User: The target is a DUF1801 domain-containing protein from Agrococcus, and the binder is a 68-residue minibinder.

Target sequence: MADLDAVAARLTALLDRYRPELVDGAIHGVPAWVWPGATGHDYFAALKRNRADVGVYLIIMDRYPDDLALASPPLQARRTGRATLSFRALDDELERELAGLLDRLLVRYRAEHGG

Starting binder sequence: MLVTRDDLIRYLERAAREEGIGISRDAIVTFVYIYFHENSDGDDPELDLSPADMRRAFERLLRRYREQ

Structure prediction before any mutation:
């Protein structure tokens, strides 16, 4: 049985590294990290604890698919769609790879906002 | 009928366009991935959705969109 609360906490901490550049927001009622002043659909990342996994919703990944393609096979295997990664567990290597992916995607997101 | 995430995205985009409602692709894509997690525990590549199910999904999208 995966400890999804622990996984969610580690993922939250990873995304909170981008504060205060990113601020609190939401997408469809799911907590998100967004650019300051972002309108209702604009978000960088959203995180939802589901019954069987923790979902990381990354619409920016759909717009820049090459960034995931450069990631290690274990991280690529967490993809459940063009904009979603699914985590049932998180070890240090997977977390490190995800941190790198998020850093690369944040460069894209920052650029979209003139940053 | 068996519906993938991409099928549902295309359906919702068409439905919004036909009703003249400007919902961004990003909002639709994100909604669909959340929808699949809620309806399949995140693992199924397809959901068995009736036309009525798909219409209800569109109505939920509109409700969530208007609340933001």
């Amino acid at each position: 049985m995966a400890d999804l609360d622990a996984v969610a906490a580690r993922l939250t901490a990873l995304l909170d590294r981008y504060r205060p550049e990113l601020v609190d927001g939401a997408i469809h009622g799911v907590p998100a990290w967004v650019w300051p002043g972002a309108t209702g659909h604009d978000y960088f990342a959203a995180l939802k604890r589901n019954r069987a996994d923790v979902g990381v919703y990354l619409i920016i990944m759909d717009r820049y698919p090459d960034d995931l393609a450069l990631a290690s096979p274990p991280l690529q295997a967490r993809r459940t769609g063009r904009a979603t990664l699914s985590f049932r567990a998180l070890d240090d290597e997977l977390e490190r790879e995800l941190a790198g992916l998020l850093d690369r995607l944040l460069v894209r997101y920052r650029a979209e906002h003139g940053g | 009928m068996l519906v993938t995430r991409d099928d549902l995205i295309r359906y919702l985009e068409r439905a919004a366009r036909e009703e003249g409602i400007g919902i961004s692709r990003d909002a639709i894509v994100t909604f669909v991935y959340i929808y699949f997690h809620e309806n399949s525990d995140g693992d199924d590549p397809e959901l068995d959705l009736s036309p009525a199910d798909m219409r209800r999904a569109f109505e939920r999208l509109l409700r969530r969109y208007r609340e933001q």

How does this design sit on the target?

Model: The structures and binding effects described here are all computed predictions, not experimental findings. The binder lies mainly along its second helix. There, its Thr30, Phe31 and Ile34 gather around target His28, while its Tyr33, Ile34 and His37 meet target Tyr57. Binder Asp6 and Asp26 form salt bridges with target Arg82 and Arg63, respectively, and the binder's C-terminal end rests against target His28 and His41.

User: In the first trial, does D43N improve binding to the target?

Model: No, predicted binding is neither better nor worse. Binder Asp43, in a loop, forms a salt bridge with target Arg88, whereas the neutral Asn only grazes target Thr80. That bridge appears dispensable. The starting design remains the parent sequence, the best so far and the basis for the next substitution.

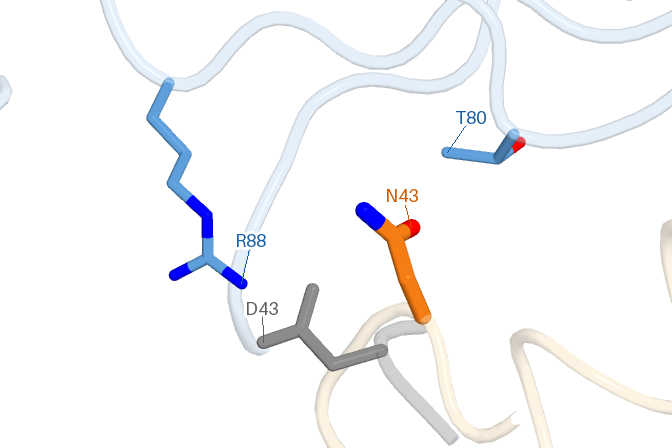
D43N near target Thr80 and Arg88, with the old side chain gray, the new one orange and target residues blue. Dashes in these pictures mark polar contacts in a single prediction; the discussion ignores those that don't recur across predictions.

User: Will the target be bound less tightly after F31L?

Model: Yes, less tightly, according to the prediction. Binder Phe31, on the second helix, rests against target His28, and with Leu the binder cannot be placed reliably. A flat ring may suit the histidine better than a branched side chain does.

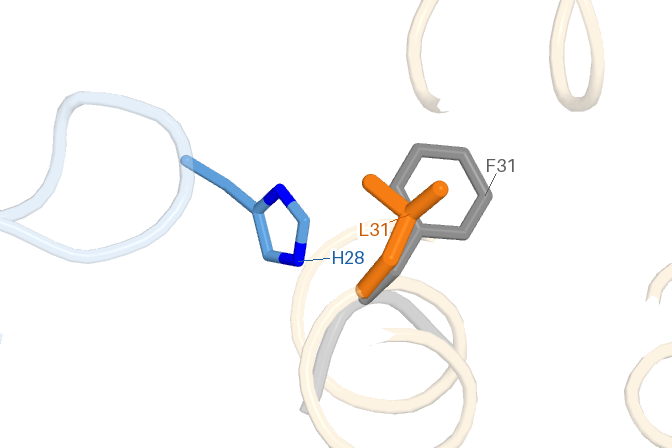
F31L beside target His28.

User: Is the H37F version a better binder than the parent sequence?

Model: No, it is predicted to be a far poorer binder. Binder His37, on the second helix, hydrogen-bonds to target Asn50, Asp53 and Tyr57. Phe keeps a ring but lacks the nitrogens that make those bonds, a likely cause of the loss, though the variant has no dependable bound structure to inspect.

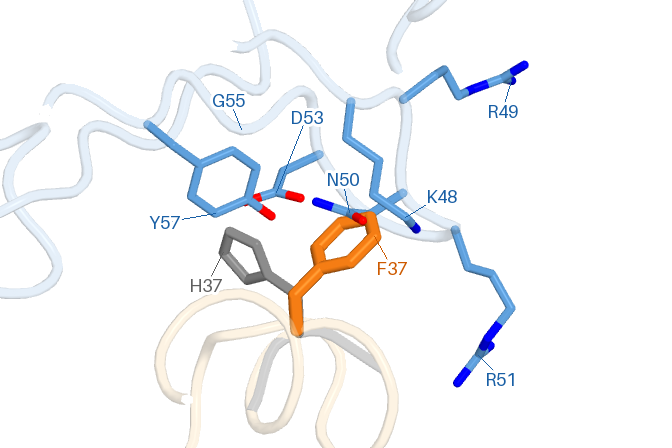
H37F overlaid on the parent's pose, near target Asn50, Asp53 and Tyr57.

User: Does the D43A variant represent an improvement?

Model: No, modelled binding is about the same. The binder's loop gives up its salt bridge to target Arg88, and Ala finds no lasting contact in exchange. As with Asn, removing this charge seems to cost little.

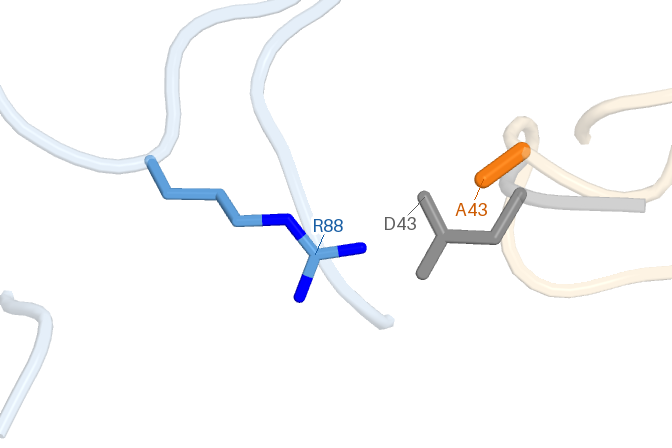
D43A with target Arg88.

User: Will I34Y loosen the hold on the target?

Model: Yes, the predicted hold is much looser. Binder Ile34, on the second helix, fits among target His28, Val30, Lys48 and Tyr57. The variant's placement is uncertain, but the long, rigid Tyr may be too large for that space.

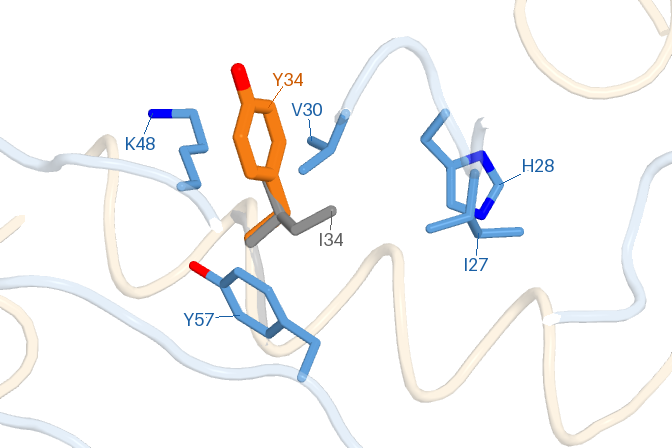
I34Y overlaid on the parent's pose, among target His28, Val30, Lys48 and Tyr57.

User: Does I34E make a better binder than the parent sequence?

Model: No, a far poorer one is predicted. No trustworthy arrangement emerges for this variant. Glu would put a charge where binder Ile34 supplies nonpolar packing, and shielding that charge from water probably costs more than nearby target Lys48 could repay.

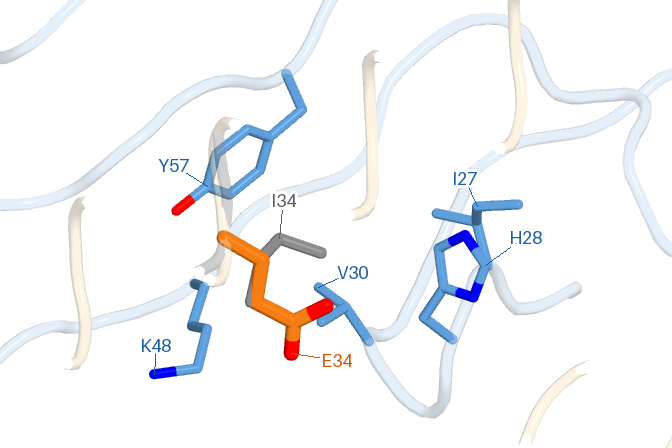
I34E overlaid on the parent's pose, among target His28, Val30, Lys48 and Tyr57.

User: Is S24L an improvement in binding?

Model: No, computed binding is no better and no worse. Binder Ser24 sits in the loop before the second helix and only brushes target His41. Leu does the same, so its extra nonpolar surface apparently goes unused.

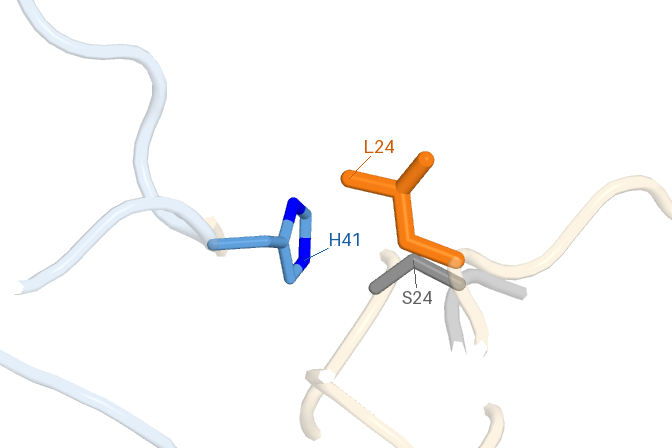
S24L near target His41.

User: Will the target be bound less tightly after Y33W?

Model: Yes, weaker binding is expected. Binder Tyr33, on the second helix, lies against target Tyr57, Gly81, Ala83 and Thr84 and hydrogen-bonds to the backbone of target Arg82. The contacts of Trp cannot be assigned with confidence, but its wider ring system may fit this target loop poorly.

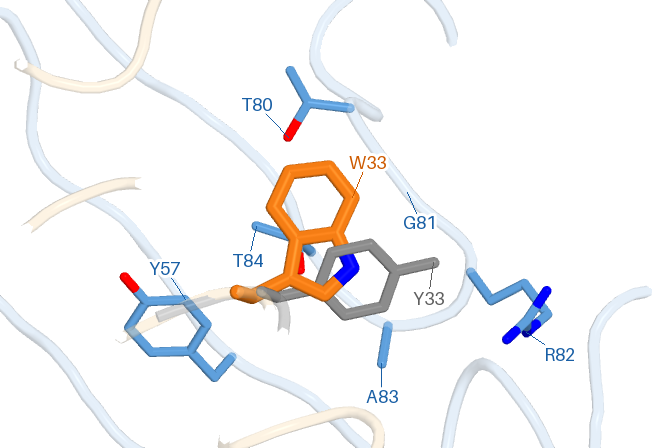
Y33W beside target Tyr57 and the stretch from Thr80 to Thr84.

User: The next trial combines Y33D, D43N and M54Q. Is this version a better binder than the parent sequence?

Model: Yes, it is predicted to be far better, and it becomes the parent sequence. Binder Asp33 keeps the contacts Tyr made and adds hydrogen bonds to the backbone of target Ala83 and Thr84 and to the Thr84 side chain. A short carboxylate is well suited to accepting bonds from backbone amides and a hydroxyl. Elsewhere, binder Arg5 now reaches target Thr80 and Gly81, and binder Val29 meets target Arg82, while binder Ile34 loses touch with target Lys48.

Binder Asn43 only skims target Thr80 and Arg88, and position 54, on the binder's third helix, has no stable target contact before or after. The contacts point toward Y33D, but this trial cannot separate its effect from those of the other substitutions.

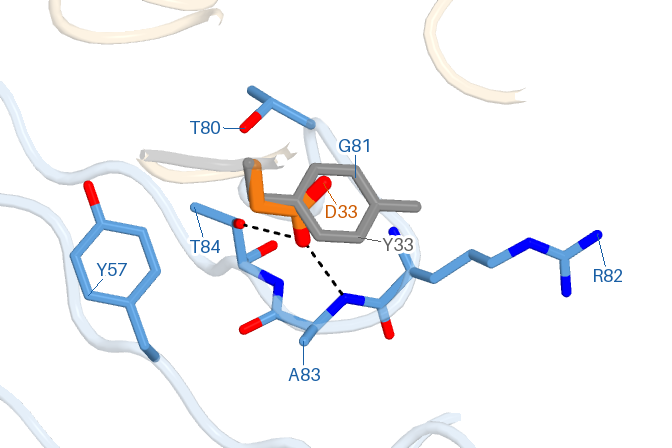
Y33D beside target Tyr57 and the stretch from Thr80 to Thr84.

User: Do I34Y, H37Q and R64F together improve binding?

Model: No, they bring a large predicted regression. In the parent sequence, binder Ile34 contacts target His28, Val30 and Tyr57, binder His37 bonds to target Asn50, Asp53 and Tyr57, and binder Arg64, on the third helix, bonds to the backbone of target His28. How the variant docks is unclear. I34Y was very damaging alone and might suffice here, but each substitution's share is unknown.

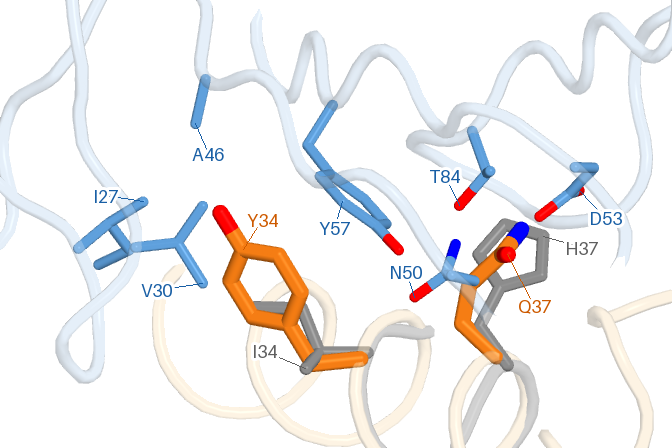
H37Q and I34Y overlaid on the parent's pose, near target Val30, Asn50, Asp53 and Tyr57.

User: Will the target be bound less tightly after R25W?

Model: No, more tightly in the prediction, so R25W joins the parent sequence. Binder Arg25, at the start of the second helix, holds a positive charge close to target Arg82. Trp instead leans on that arginine and hydrogen-bonds to target Asp62. The gain could come from relieved repulsion, the new contacts, or both.

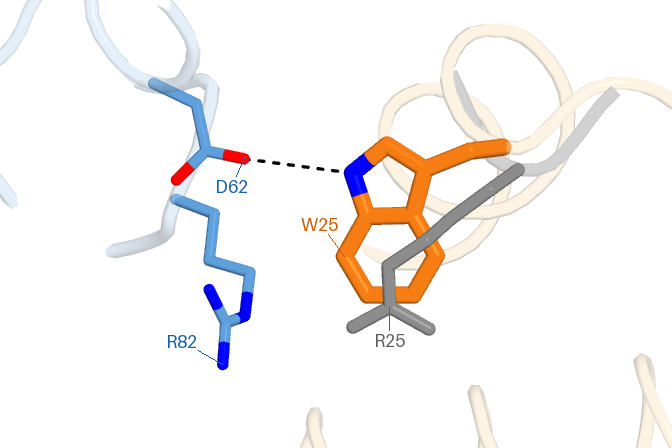
R25W with target Asp62 and Arg82.

User: Is the R60E version a better binder than this parent sequence?

Model: Yes, it is modelled as the better binder, and the substitution is carried forward. Neither Arg nor Glu at this site on the binder's third helix touches the target consistently, so contacts do not explain the gain. A more negative binder might suit a site rich in arginines, but that is conjecture.

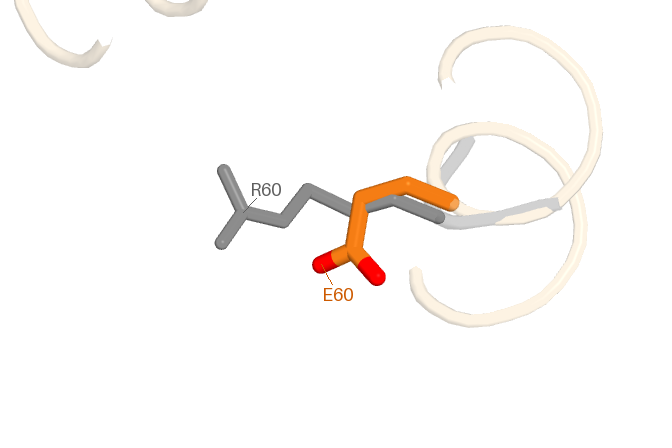
R60E on the binder, with no target residue near enough to draw.

User: Does the D33W variant represent an improvement?

Model: No, it is a large regression in predicted binding. Trp still touches target Gly81 and Thr84 and reaches Thr80, but the hydrogen bonds of binder Asp33 disappear, as does its packing with target Tyr57 and Ala83. Binder Arg5 also lets go of the target loop. Bulk seems a poor replacement for this close polar fit.

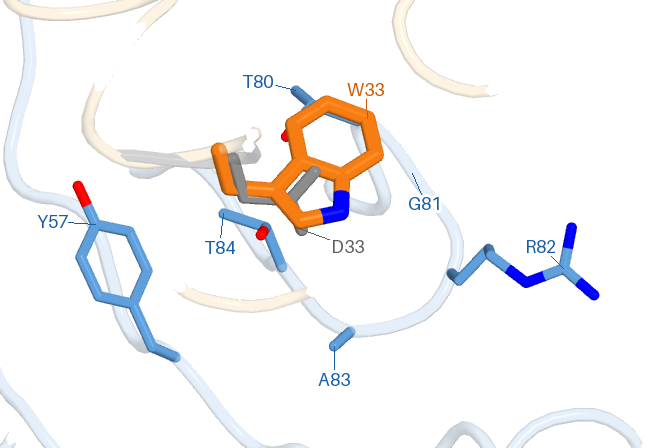
D33W beside target Tyr57 and the stretch from Thr80 to Thr84.

User: Will Y65K weaken binding?

Model: No, the target is expected to be held about as tightly. Binder Tyr65, on the third helix, lies against target His41, and Lys keeps that contact, so a ring appears unnecessary here. The parent sequence retains Tyr.

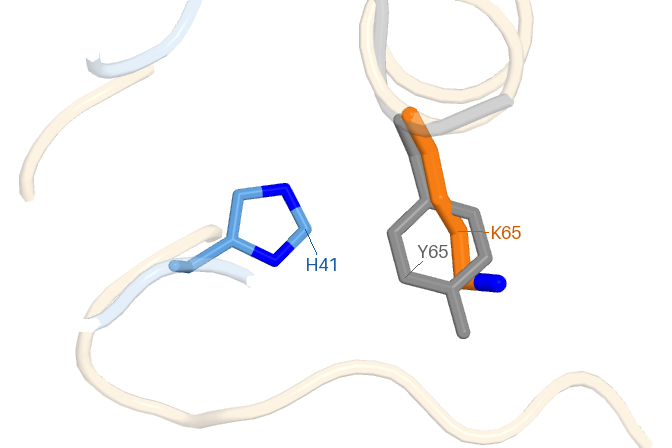
Y65K beside target His41.

User: Is a version with D6L, I34L and E38Q better than the parent sequence?

Model: No, it is a poorer binder by prediction. On the binder's first helix, Leu6 forfeits the salt bridge to target Arg82. On its second, Leu34 keeps target His28 and Tyr57 and adds Val30, while Gln38 loses a glancing contact with target Lys48. Binder Trp25 also parts from target Arg82, and binder His37 from target Tyr57. The lost polar interactions may matter, but no single substitution can be blamed.

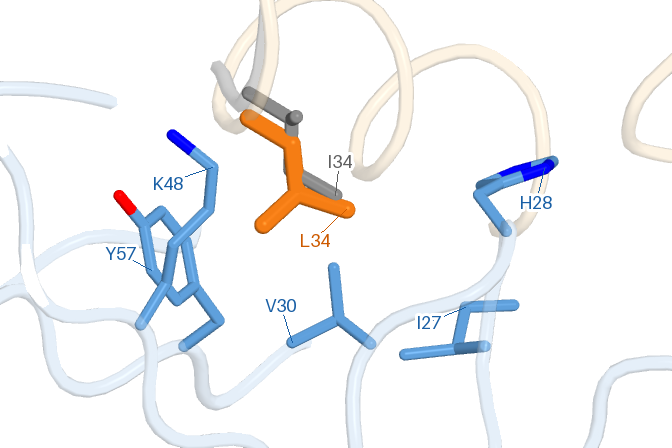
I34L among target Ile27, His28, Val30, Lys48 and Tyr57.

User: Does R5K improve binding to the target?

Model: No, predicted binding is essentially unchanged, and Arg stays. On the binder's first helix, Lys5 preserves the hydrogen bond to the backbone of target Thr80 but not the packing with Gly81. Binder His37 gains a bond to target Asn50, and binder Glu38 meets target Lys48. Either long, basic side chain seems adequate.

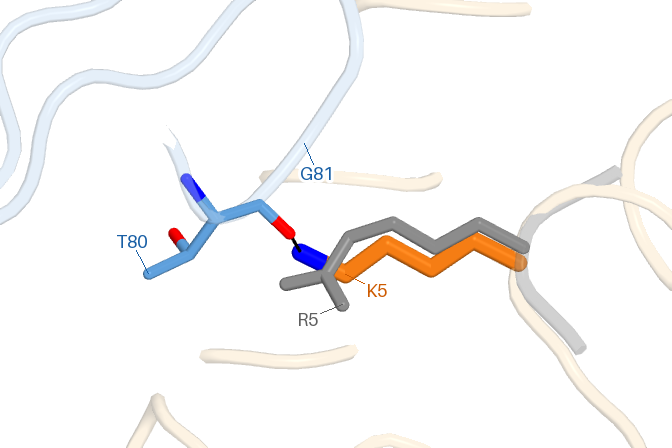
R5K near target Thr80 and Gly81.

User: Will the target be bound less tightly if F31L is made in the current parent sequence?

Model: Yes, the predicted binding is weaker, as it is in the starting design. This time binder Leu31 can be seen touching target His28, as Phe does. However, binder His37 loses its packing with target Asn50 and Tyr57 and its bond to the latter. New contacts from binder Ser24, Asp33 and His37 to target His41, Arg82 and Thr80, respectively, apparently do not compensate. Phe may help seat the whole helix.

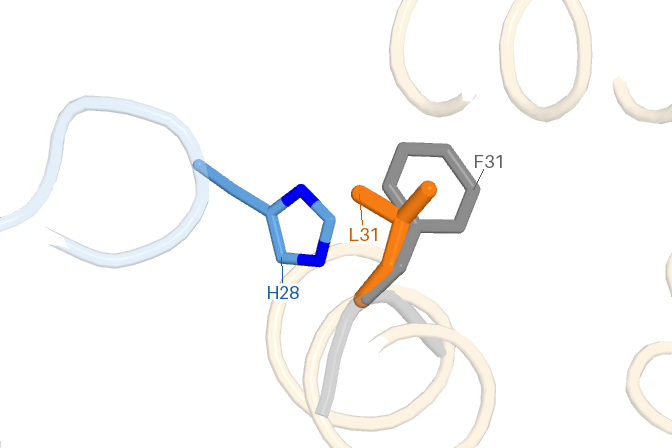
F31L with target His28.

User: Is the W25Q version a better binder than the parent sequence?

Model: No, they are predicted to be on par, so Trp stays. Binder Gln25 lacks the bond to target Asp62 and hardly reaches target Arg82. Binder Asp6 loses its salt bridge to that arginine, while binder Asp33 gains a bond to its backbone. Since Gln does about as well without Trp's contacts, the benefit of R25W probably comes mostly from removing the positive charge.

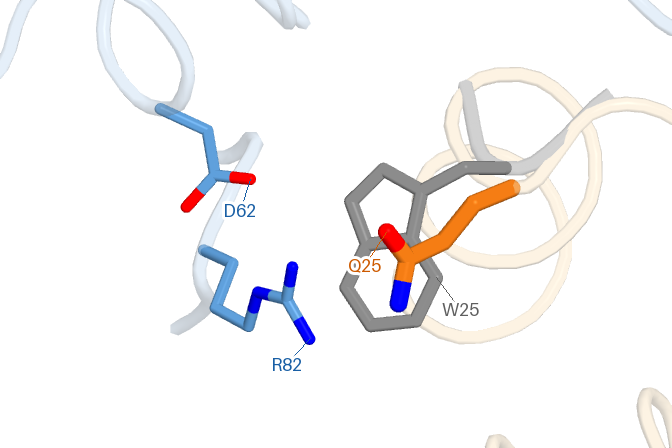
W25Q with target Asp62 and Arg82.

User: Does a trial of V29L, T30F and I34L bring an improvement?

Model: No, computed binding is far worse. All three sit on the binder's second helix. Leu29 adds contact with target Asp62, and Leu34 trades target Tyr57 for Val30 and Lys48. Binder Phe30 spreads onto target Val30, Ala46 and Tyr57 but lacks Thr's hydrogen bond to target Tyr43. Meanwhile, binder Phe31 leaves target His28, and binder Asp33 loses its Gly81 contact and Ala83 backbone bond on the target. Added bulk may displace the helix, though the substitutions are not tested separately.

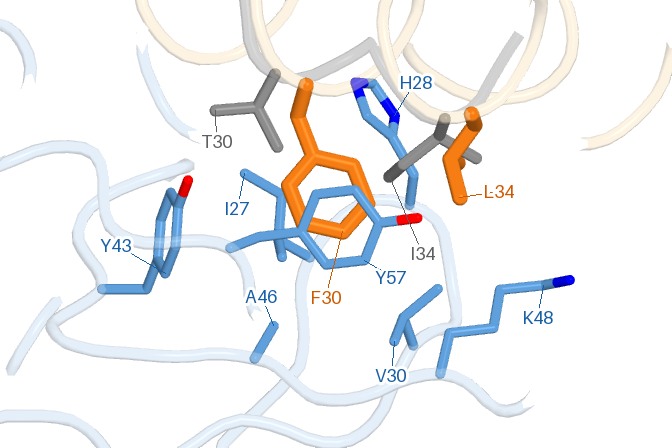
T30F and I34L among target His28, Val30, Tyr43, Ala46, Lys48 and Tyr57.

User: Which design is best overall, and what does this target want from a binder?

Model: The best design carries R25W, Y33D, D43N, M54Q and R60E. It is predicted to bind far better than the start, with a confidently modelled interface.

Final binder sequence: MLVTRDDLIRYLERAAREEGIGISWDAIVTFVDIYFHENSDGNDPELDLSPADQRRAFEELLRRYREQ

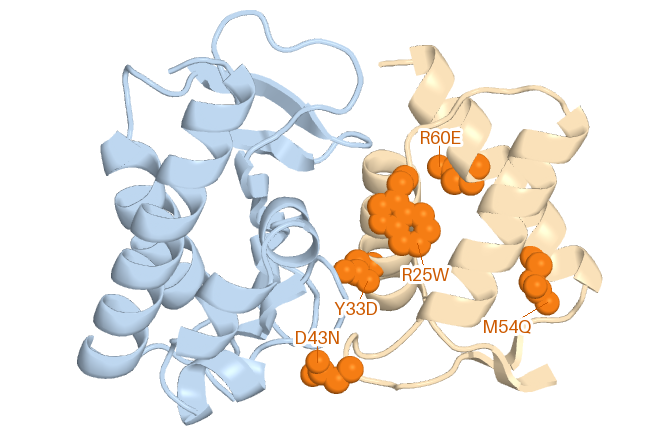
The final complex, with the target pale blue, the binder pale orange and side chains that differ from the start as orange spheres.

The predictions favor an interface carried by the binder's second helix: an aromatic Phe31 against target His28, a small hydrogen-bond acceptor, Asp33, at target Ala83 and Thr84, a compact nonpolar Ile34 between target His28 and Tyr57, and a polar His37 bonding to target Asp53 and Tyr57. They prefer neutral Trp or Gln to Arg at binder position 25, near target Arg82, and Glu to Arg at binder position 60 for reasons the contacts leave open. Binder Asp6, Val29 and Thr30 seem worth keeping, although they change only in combined trials.

Binder positions 5, 24, 43 and 65 tolerate the substitutions tried, with no predicted gain. On the binder, the predictions argue against Leu at 31, Trp at 33, Tyr or Glu at 34 and Phe at 37, and more tentatively against adding bulk at the expense of the helix's hydrogen bonds to the target.